Biochemist: Which surface of the target, a DUF739 family protein from Erysipelotrichaceae, does this nanobody cover?

The target sequence is: MTDTLKFKALIVEKQSSQLKLAKMLGMSLQTLSLKIHNKREFKVGEIAKIQEIYGISNERRDEIFFAKNVQK

The starting nanobody is: QVQLQESGGGLVQAGGSLRLSCAASGNTFGIDFMGWYRQAPGKEREFVAGIDSRGTEYADSVKGRFTISRDNAKNTVYLQMNSLKPEDTAVYYCAAQADDEEYPYWGQGTQVTVSS

Folding the sequences together gives this model.
Amino acid sequence: MTDTLKFKALIVEKQSSQLKLAKMLGMSLQTLSLKIHNKREFKVGEIAKIQEIYGISNERRDEIFFAKNVQK
Amino acid sequence: QVQLQESGGGLVQAGGSLRLSCAASGNTFGIDFMGWYRQAPGKEREFVAGIDSRGTEYADSVKGRFTISRDNAKNTVYLQMNSLKPEDTAVYYCAAQADDEEYPYWGQGTQVTVSS
């Protein structure tokens, strides 16, 4: 489950956008928006690609893409 | 085209408070996310606080001390900074992201200096 606001904040931090990221992932902006807002799940390969693109640690990847509502 | 103007920075003693403002002007249609970032000398720009229509988010280092808020009628976002520490010293930048833009908008920054 994706933490939507943490993801938006990361994209801005990396001087990027949902539009630019969608192009890099080979998906439409609409599709990316659905995934960011938890209307569709990110595939494992997509998460790995985003981590590579933005150079984020495994810990930050987990905080963003594996937010654990059950543990709260 | 969007212009962001920060204000409210300055020099303050540790334990003190400051309130930053960021006013957005121009074609603000489509802006969803707004946030505050900071950059200390020799360090990368880091996230501080963000807000969109769904809620707020904070960096762990500022949780409980800083509060972000937004006045949609004025297209202005605020950062209330309490219990300031010397490690909060940085240039604070406002950022805004429109969904259909390739790059975010940034302000020019406002200096916050916290003396011990």

Structural biologist: Mainly a helix near the target's N-terminus, bearing Leu5, Lys8, Ala9 and Val12, and the following loop around Ser17. Numbering is sequential along each chain, not by an antibody scheme. Every structure and outcome here is computed, with nothing measured.

Biochemist: What does the nanobody mutation Q97M do?

Structural biologist: Gln97, in CDR3, rests against target Val12 and Ser17. Methionine is expected to enhance affinity, and this mutant becomes the current lead. Met97 also reaches target Lys8, Ile11 and Gln18, so a flexible nonpolar chain probably fills this space better.

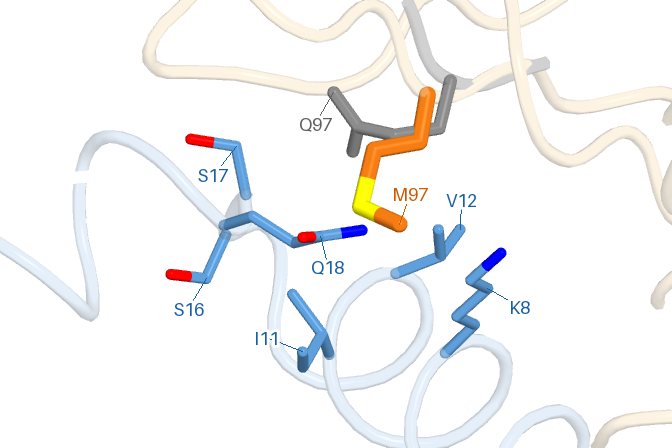
Q97M, with the old side chain gray, the new one orange, and target residues, including Lys8, Ile11 and Val12, blue. Each close-up shows one of several predicted models, with close polar atoms joined by dashes; the description keeps to bonds found in a majority of the models.

Biochemist: And F33V, in CDR1?

Structural biologist: Phe33 lies across target Leu5, Lys8, Ala9 and Val12. Valine is computed to be strongly unfavorable. No reliable binding pose emerges, perhaps because valine cannot span that patch.

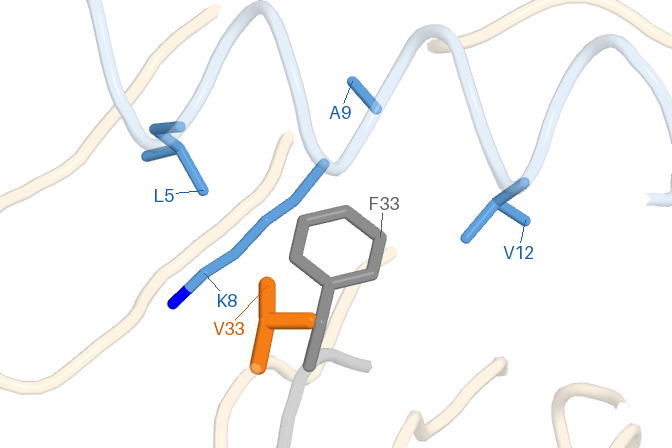
F33V beside target Leu5, Lys8, Ala9 and Val12.

Biochemist: What about F33T?

Structural biologist: Replacing the same ring on that helix with threonine is expected to reduce affinity greatly. The pose is again uncertain, and a short, polar side chain seems a poor substitute.

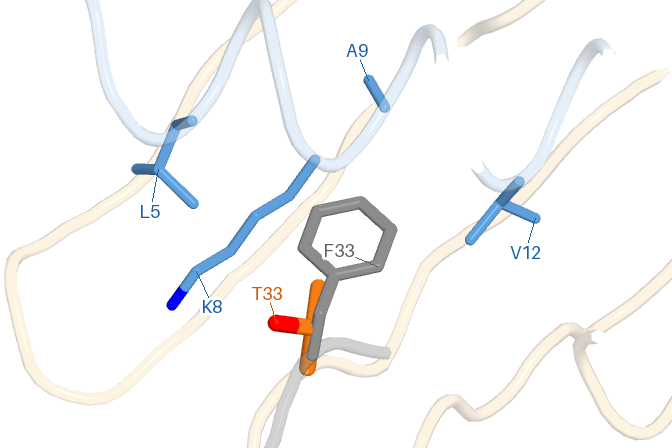
F33T overlaid on the earlier design's pose, with target Leu5, Lys8, Ala9 and Val12.

Biochemist: How about D32S with P104A?

Structural biologist: Asp32 in CDR1 forms a salt bridge with target Lys8, while Pro104 in CDR3 touches target Val12, Gln15 and Ser16. The pair is computed to be highly unfavorable. Ser32 only grazes Lys8, Ala104 keeps just Val12, and binder Trp106 loses target Gln15. Either mutation could be responsible.

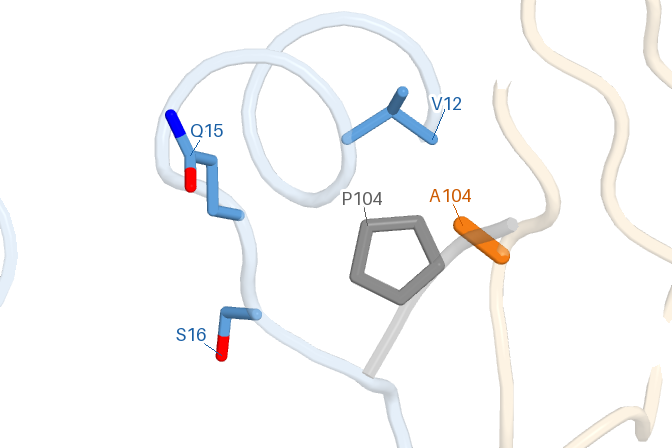
P104A with target Val12, Gln15 and Ser16.

Biochemist: And D32W with P104V?

Structural biologist: The same salt bridge and loop contacts are involved, and this mutant is expected to reduce affinity sharply. It cannot be placed confidently on the target. Bulk at 32 or loss of proline's rigidity might explain that.

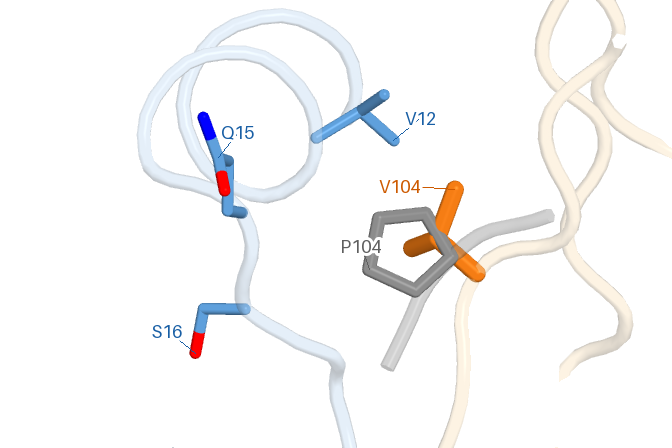
P104V with target Val12, Gln15 and Ser16.

Biochemist: What happens with M34V plus E57I?

Structural biologist: Met34 in CDR1 has no consistent target contact. Glu57 in CDR2 lies against target Leu5 and Lys6, near the like-charged Asp3. The combination is computed to be favorable, and both mutations join the current lead. Ile57 keeps the packing without the repulsion, a plausible reason, though Val34, still without steady contact, may contribute.

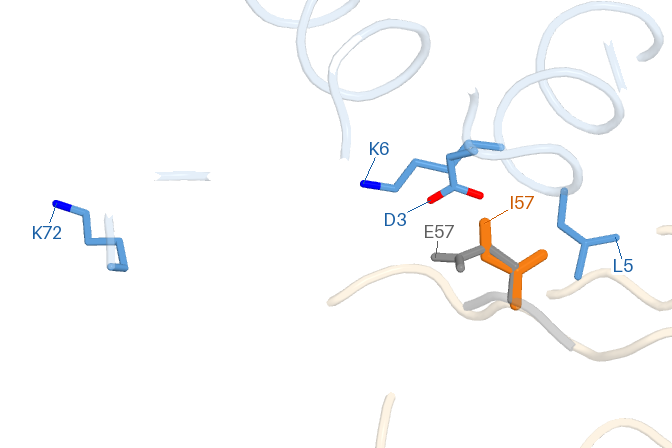
E57I with target Asp3, Leu5 and Lys6.

Biochemist: And E101W, in CDR3?

Structural biologist: Glu101 makes a backbone hydrogen bond to target Ser17. Tryptophan is expected to reduce affinity. That bond survives and binder Asp99 gains hydrogen bonds to target Gln18 and Leu19, but binder Met97 and Trp106 lose packing against target Gln18 and Gln15, respectively. The losses may outweigh the gains.

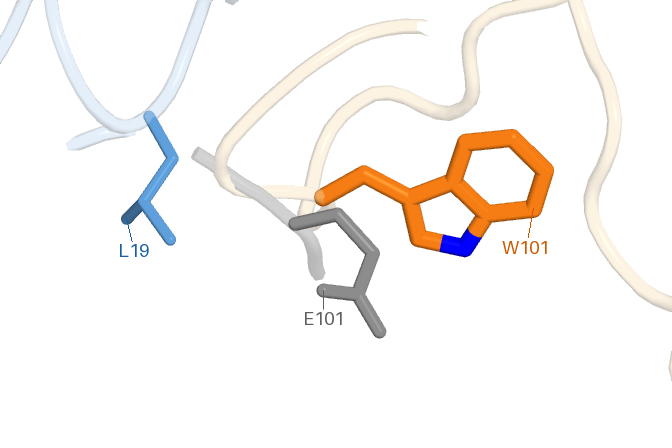
E101W with target Leu19.

Biochemist: What does D32Y do?

Structural biologist: In the current lead, Asp32 pairs with target Lys8 and also hydrogen bonds to target Gln18. The mutation is computed to be very unfavorable. Tyr32 touches both and keeps the hydrogen bond, but the salt bridge goes. Added bulk, lost charge or both may be the cause.

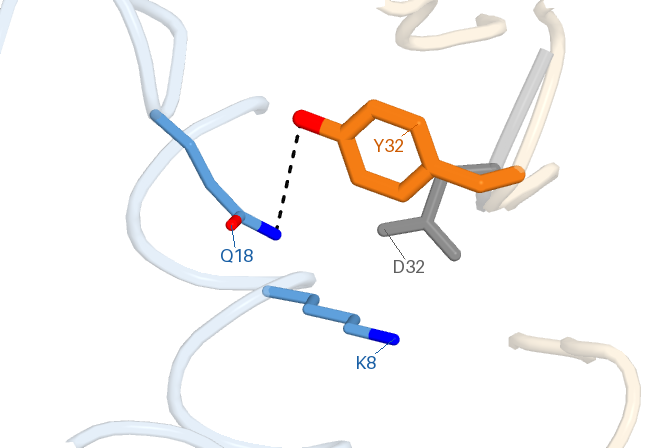
D32Y with target Lys8 and Gln18.

Biochemist: How does F33M with T56A fare?

Structural biologist: Phe33 covers the target helix from Leu5 to Val12, while Thr56 in CDR2 only brushes target Leu5. Together the mutations are expected to reduce affinity substantially. Met33 reaches the same residues and Ala56 stays marginal, but binder Trp106 loses target Gln15. A flat ring at 33 may seat the interface better, although this pair doesn't isolate it.

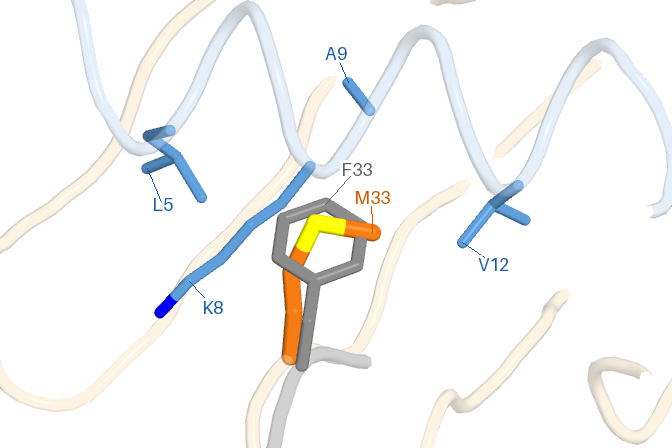
F33M with target Leu5, Lys8, Ala9 and Val12.

Biochemist: And T56F alone?

Structural biologist: Thr56 has only that glancing contact with target Leu5. Predicted affinity is essentially unchanged, so the current lead stays. Phe56 hardly engages Leu5 either, suggesting a peripheral position.

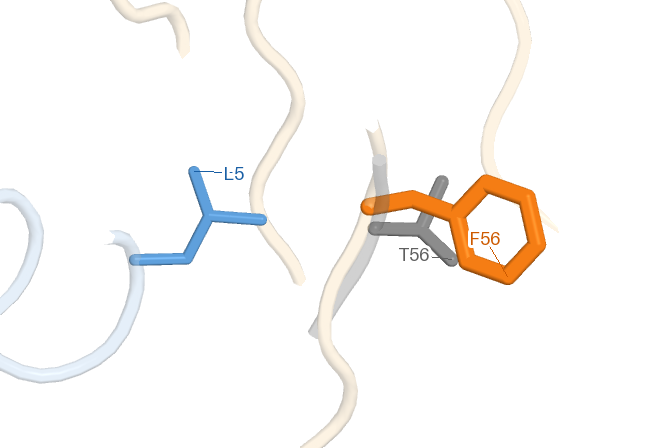
T56F with target Leu5.

Biochemist: What about D99L, in CDR3?

Structural biologist: Asp99 skims target Leu19 and Leu29. Leucine is expected to enhance affinity and is carried forward. It adds only a faint touch on target Gln18, so the contacts explain little. Removing a charge near two leucines may help.

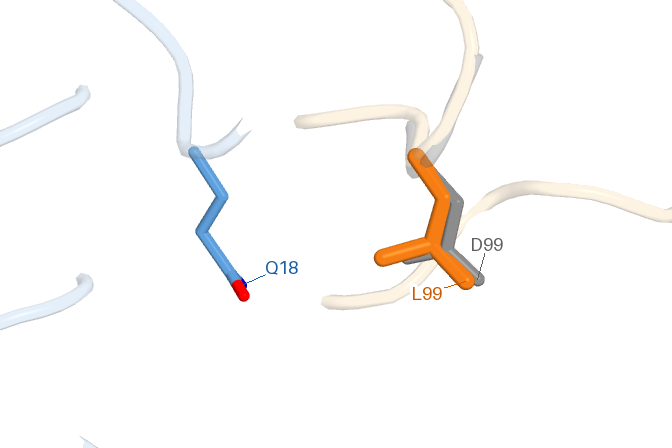
D99L with target Gln18.

Biochemist: And F33L with Y103F?

Structural biologist: Phe33 sits on its helical patch, and Tyr103 in CDR3 leans on target Lys20. This mutant is computed to be strongly unfavorable. Leu33 loses target Leu5 and Val12, while Phe103 only grazes Lys20 and the target loop. Reduced helix coverage is a likely contributor, but the effects aren't separated.

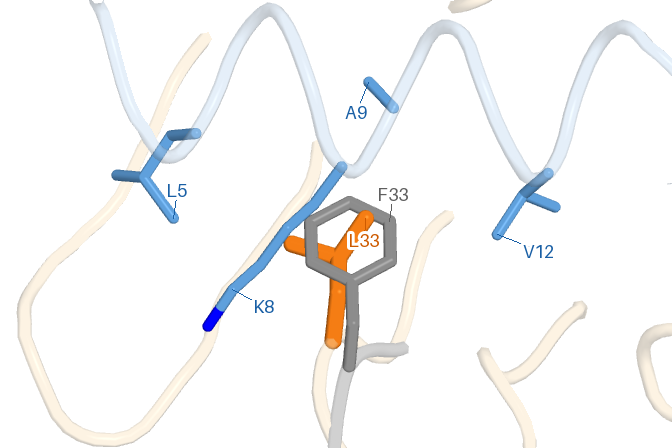
F33L with target Leu5, Lys8, Ala9 and Val12.

Biochemist: What if I57E and L99D restore those starting residues?

Structural biologist: Ile57 contacts target Leu5 and Lys6, and Leu99 lightly touches target Gln18, Leu19 and Leu29. The reversal is expected to reduce affinity. Glu57 again approaches target Asp3, and Asp99 lies near the leucines. That fits a preference for nonpolar residues without showing each position's share.

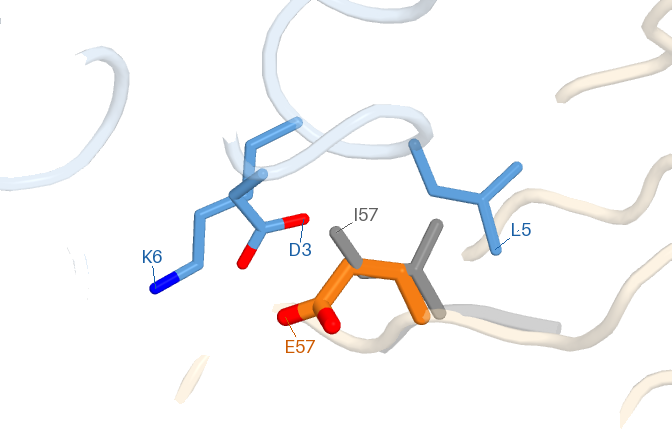
I57E with target Asp3, Leu5 and Lys6.

Biochemist: How about D52M with Y103L?

Structural biologist: Asp52 in CDR2 touches target Leu5 and forms a salt bridge with target Lys8, while Tyr103 meets target Lys20. A large loss of affinity is expected. Met52 touches both partners but cannot pair charges, Leu103 makes only faint contacts, and binder Asp32 loses its bond to target Gln18. The missing salt bridge may account for part of this.

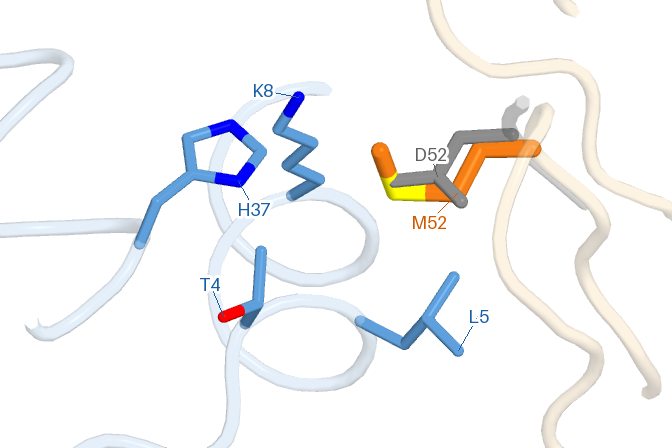
D52M with target Leu5, Lys8 and His37.

Biochemist: And D32N with R54E?

Structural biologist: Asp32 engages target Lys8 and Gln18, and Arg54 in CDR2 rests on and hydrogen bonds to target His37. The pair is computed to be about neutral and isn't kept. Asn32 retains the Gln18 bond and makes a backbone hydrogen bond with Lys8, while Glu54 loses steady contact. Unless the mutations offset each other, neither this salt bridge nor the His37 contact seems essential.

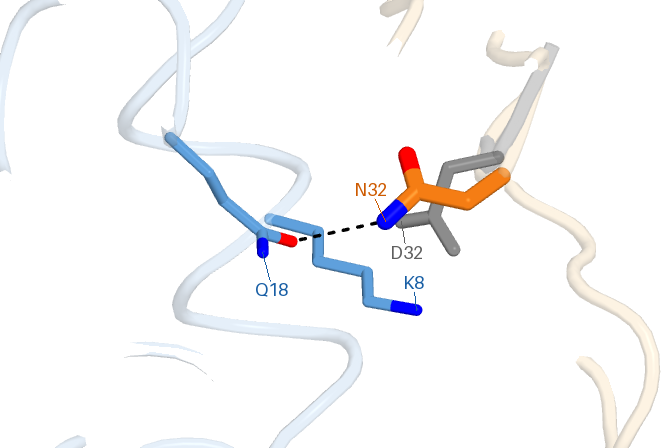
D32N with target Lys8 and Gln18.

Biochemist: What does D52G do?

Structural biologist: It removes the side chain that meets target Leu5 and Lys8, and is computed to be unfavorable. The salt bridge disappears, Leu5 is scarcely touched, and binder Arg54 lets go of target His37. Asp52 probably supplies charge pairing and helps organize its loop.

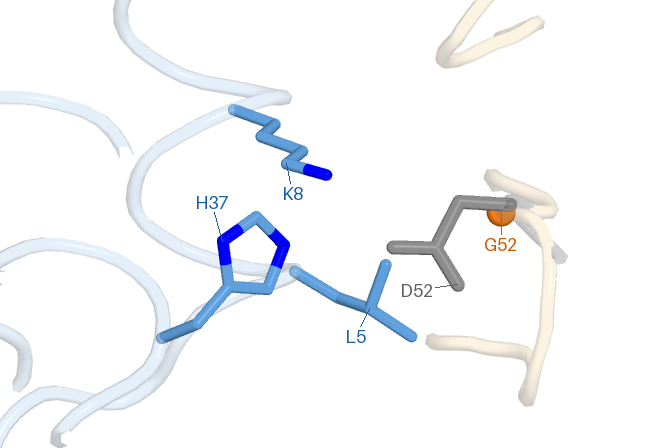
D52G with target Leu5, Lys8 and His37.

Biochemist: And L99Y?

Structural biologist: Leu99 sits loosely beside target Gln18, Leu19 and Leu29. Tyrosine is expected to reduce affinity. It actually settles more firmly against Leu29, so the contacts don't account for the result.

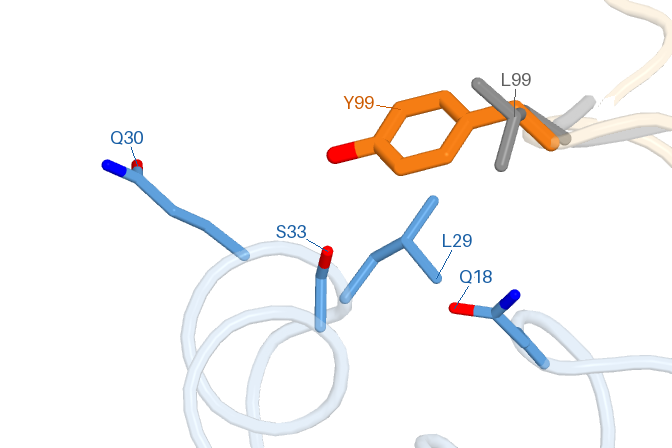
L99Y with target Gln18, Leu29, Gln30 and Ser33.

Biochemist: What about Y103K?

Structural biologist: Tyr103 lies against target Lys20. Lysine is expected to leave affinity about the same, and the current lead stands. Lys103 just skims the target loop, while binder Glu102 gains packing against target Lys23, possibly compensating.

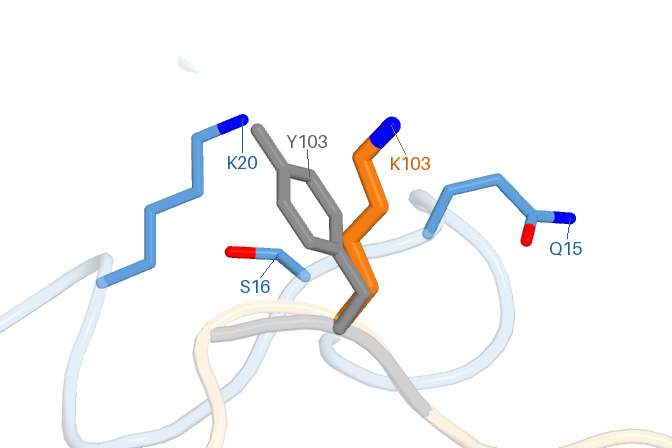
Y103K with target Gln15, Ser16 and Lys20.

Biochemist: Which design is best overall?

Structural biologist: The one carrying M34V, E57I, Q97M and D99L. It is computed to be far more favorable than the start, with a confidently predicted interface.

Its sequence is: QVQLQESGGGLVQAGGSLRLSCAASGNTFGIDFVGWYRQAPGKEREFVAGIDSRGTIYADSVKGRFTISRDNAKNTVYLQMNSLKPEDTAVYYCAAMALDEEYPYWGQGTQVTVSS

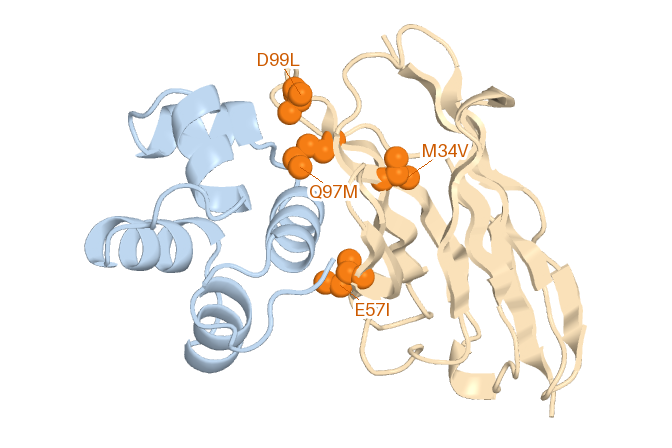
The final complex, with the target pale blue, the binder pale orange and side chains that differ from the start as orange spheres.

Biochemist: So what does this target want from a binder?

Structural biologist: The predictions favor nonpolar coverage of the target helix around Leu5, Ala9 and Val12, using binder Phe33 and Met97 alongside framework Tyr37, Phe47 and Trp106. Near target Lys8, they favor aspartate at binder position 52 and a compact hydrogen-bonding residue, aspartate or perhaps asparagine, at 32. Along the target loop, the best model keeps binder Pro104 and the backbone hydrogen bonds of Glu101 and Glu102.

They also lean toward aliphatic residues at binder positions 57 and 99, while 54, 56 and 103 appear more tolerant. They argue against replacing the ring at 33, putting large aromatics at 32, 99 or 101, and probably placing an acid beside target Asp3.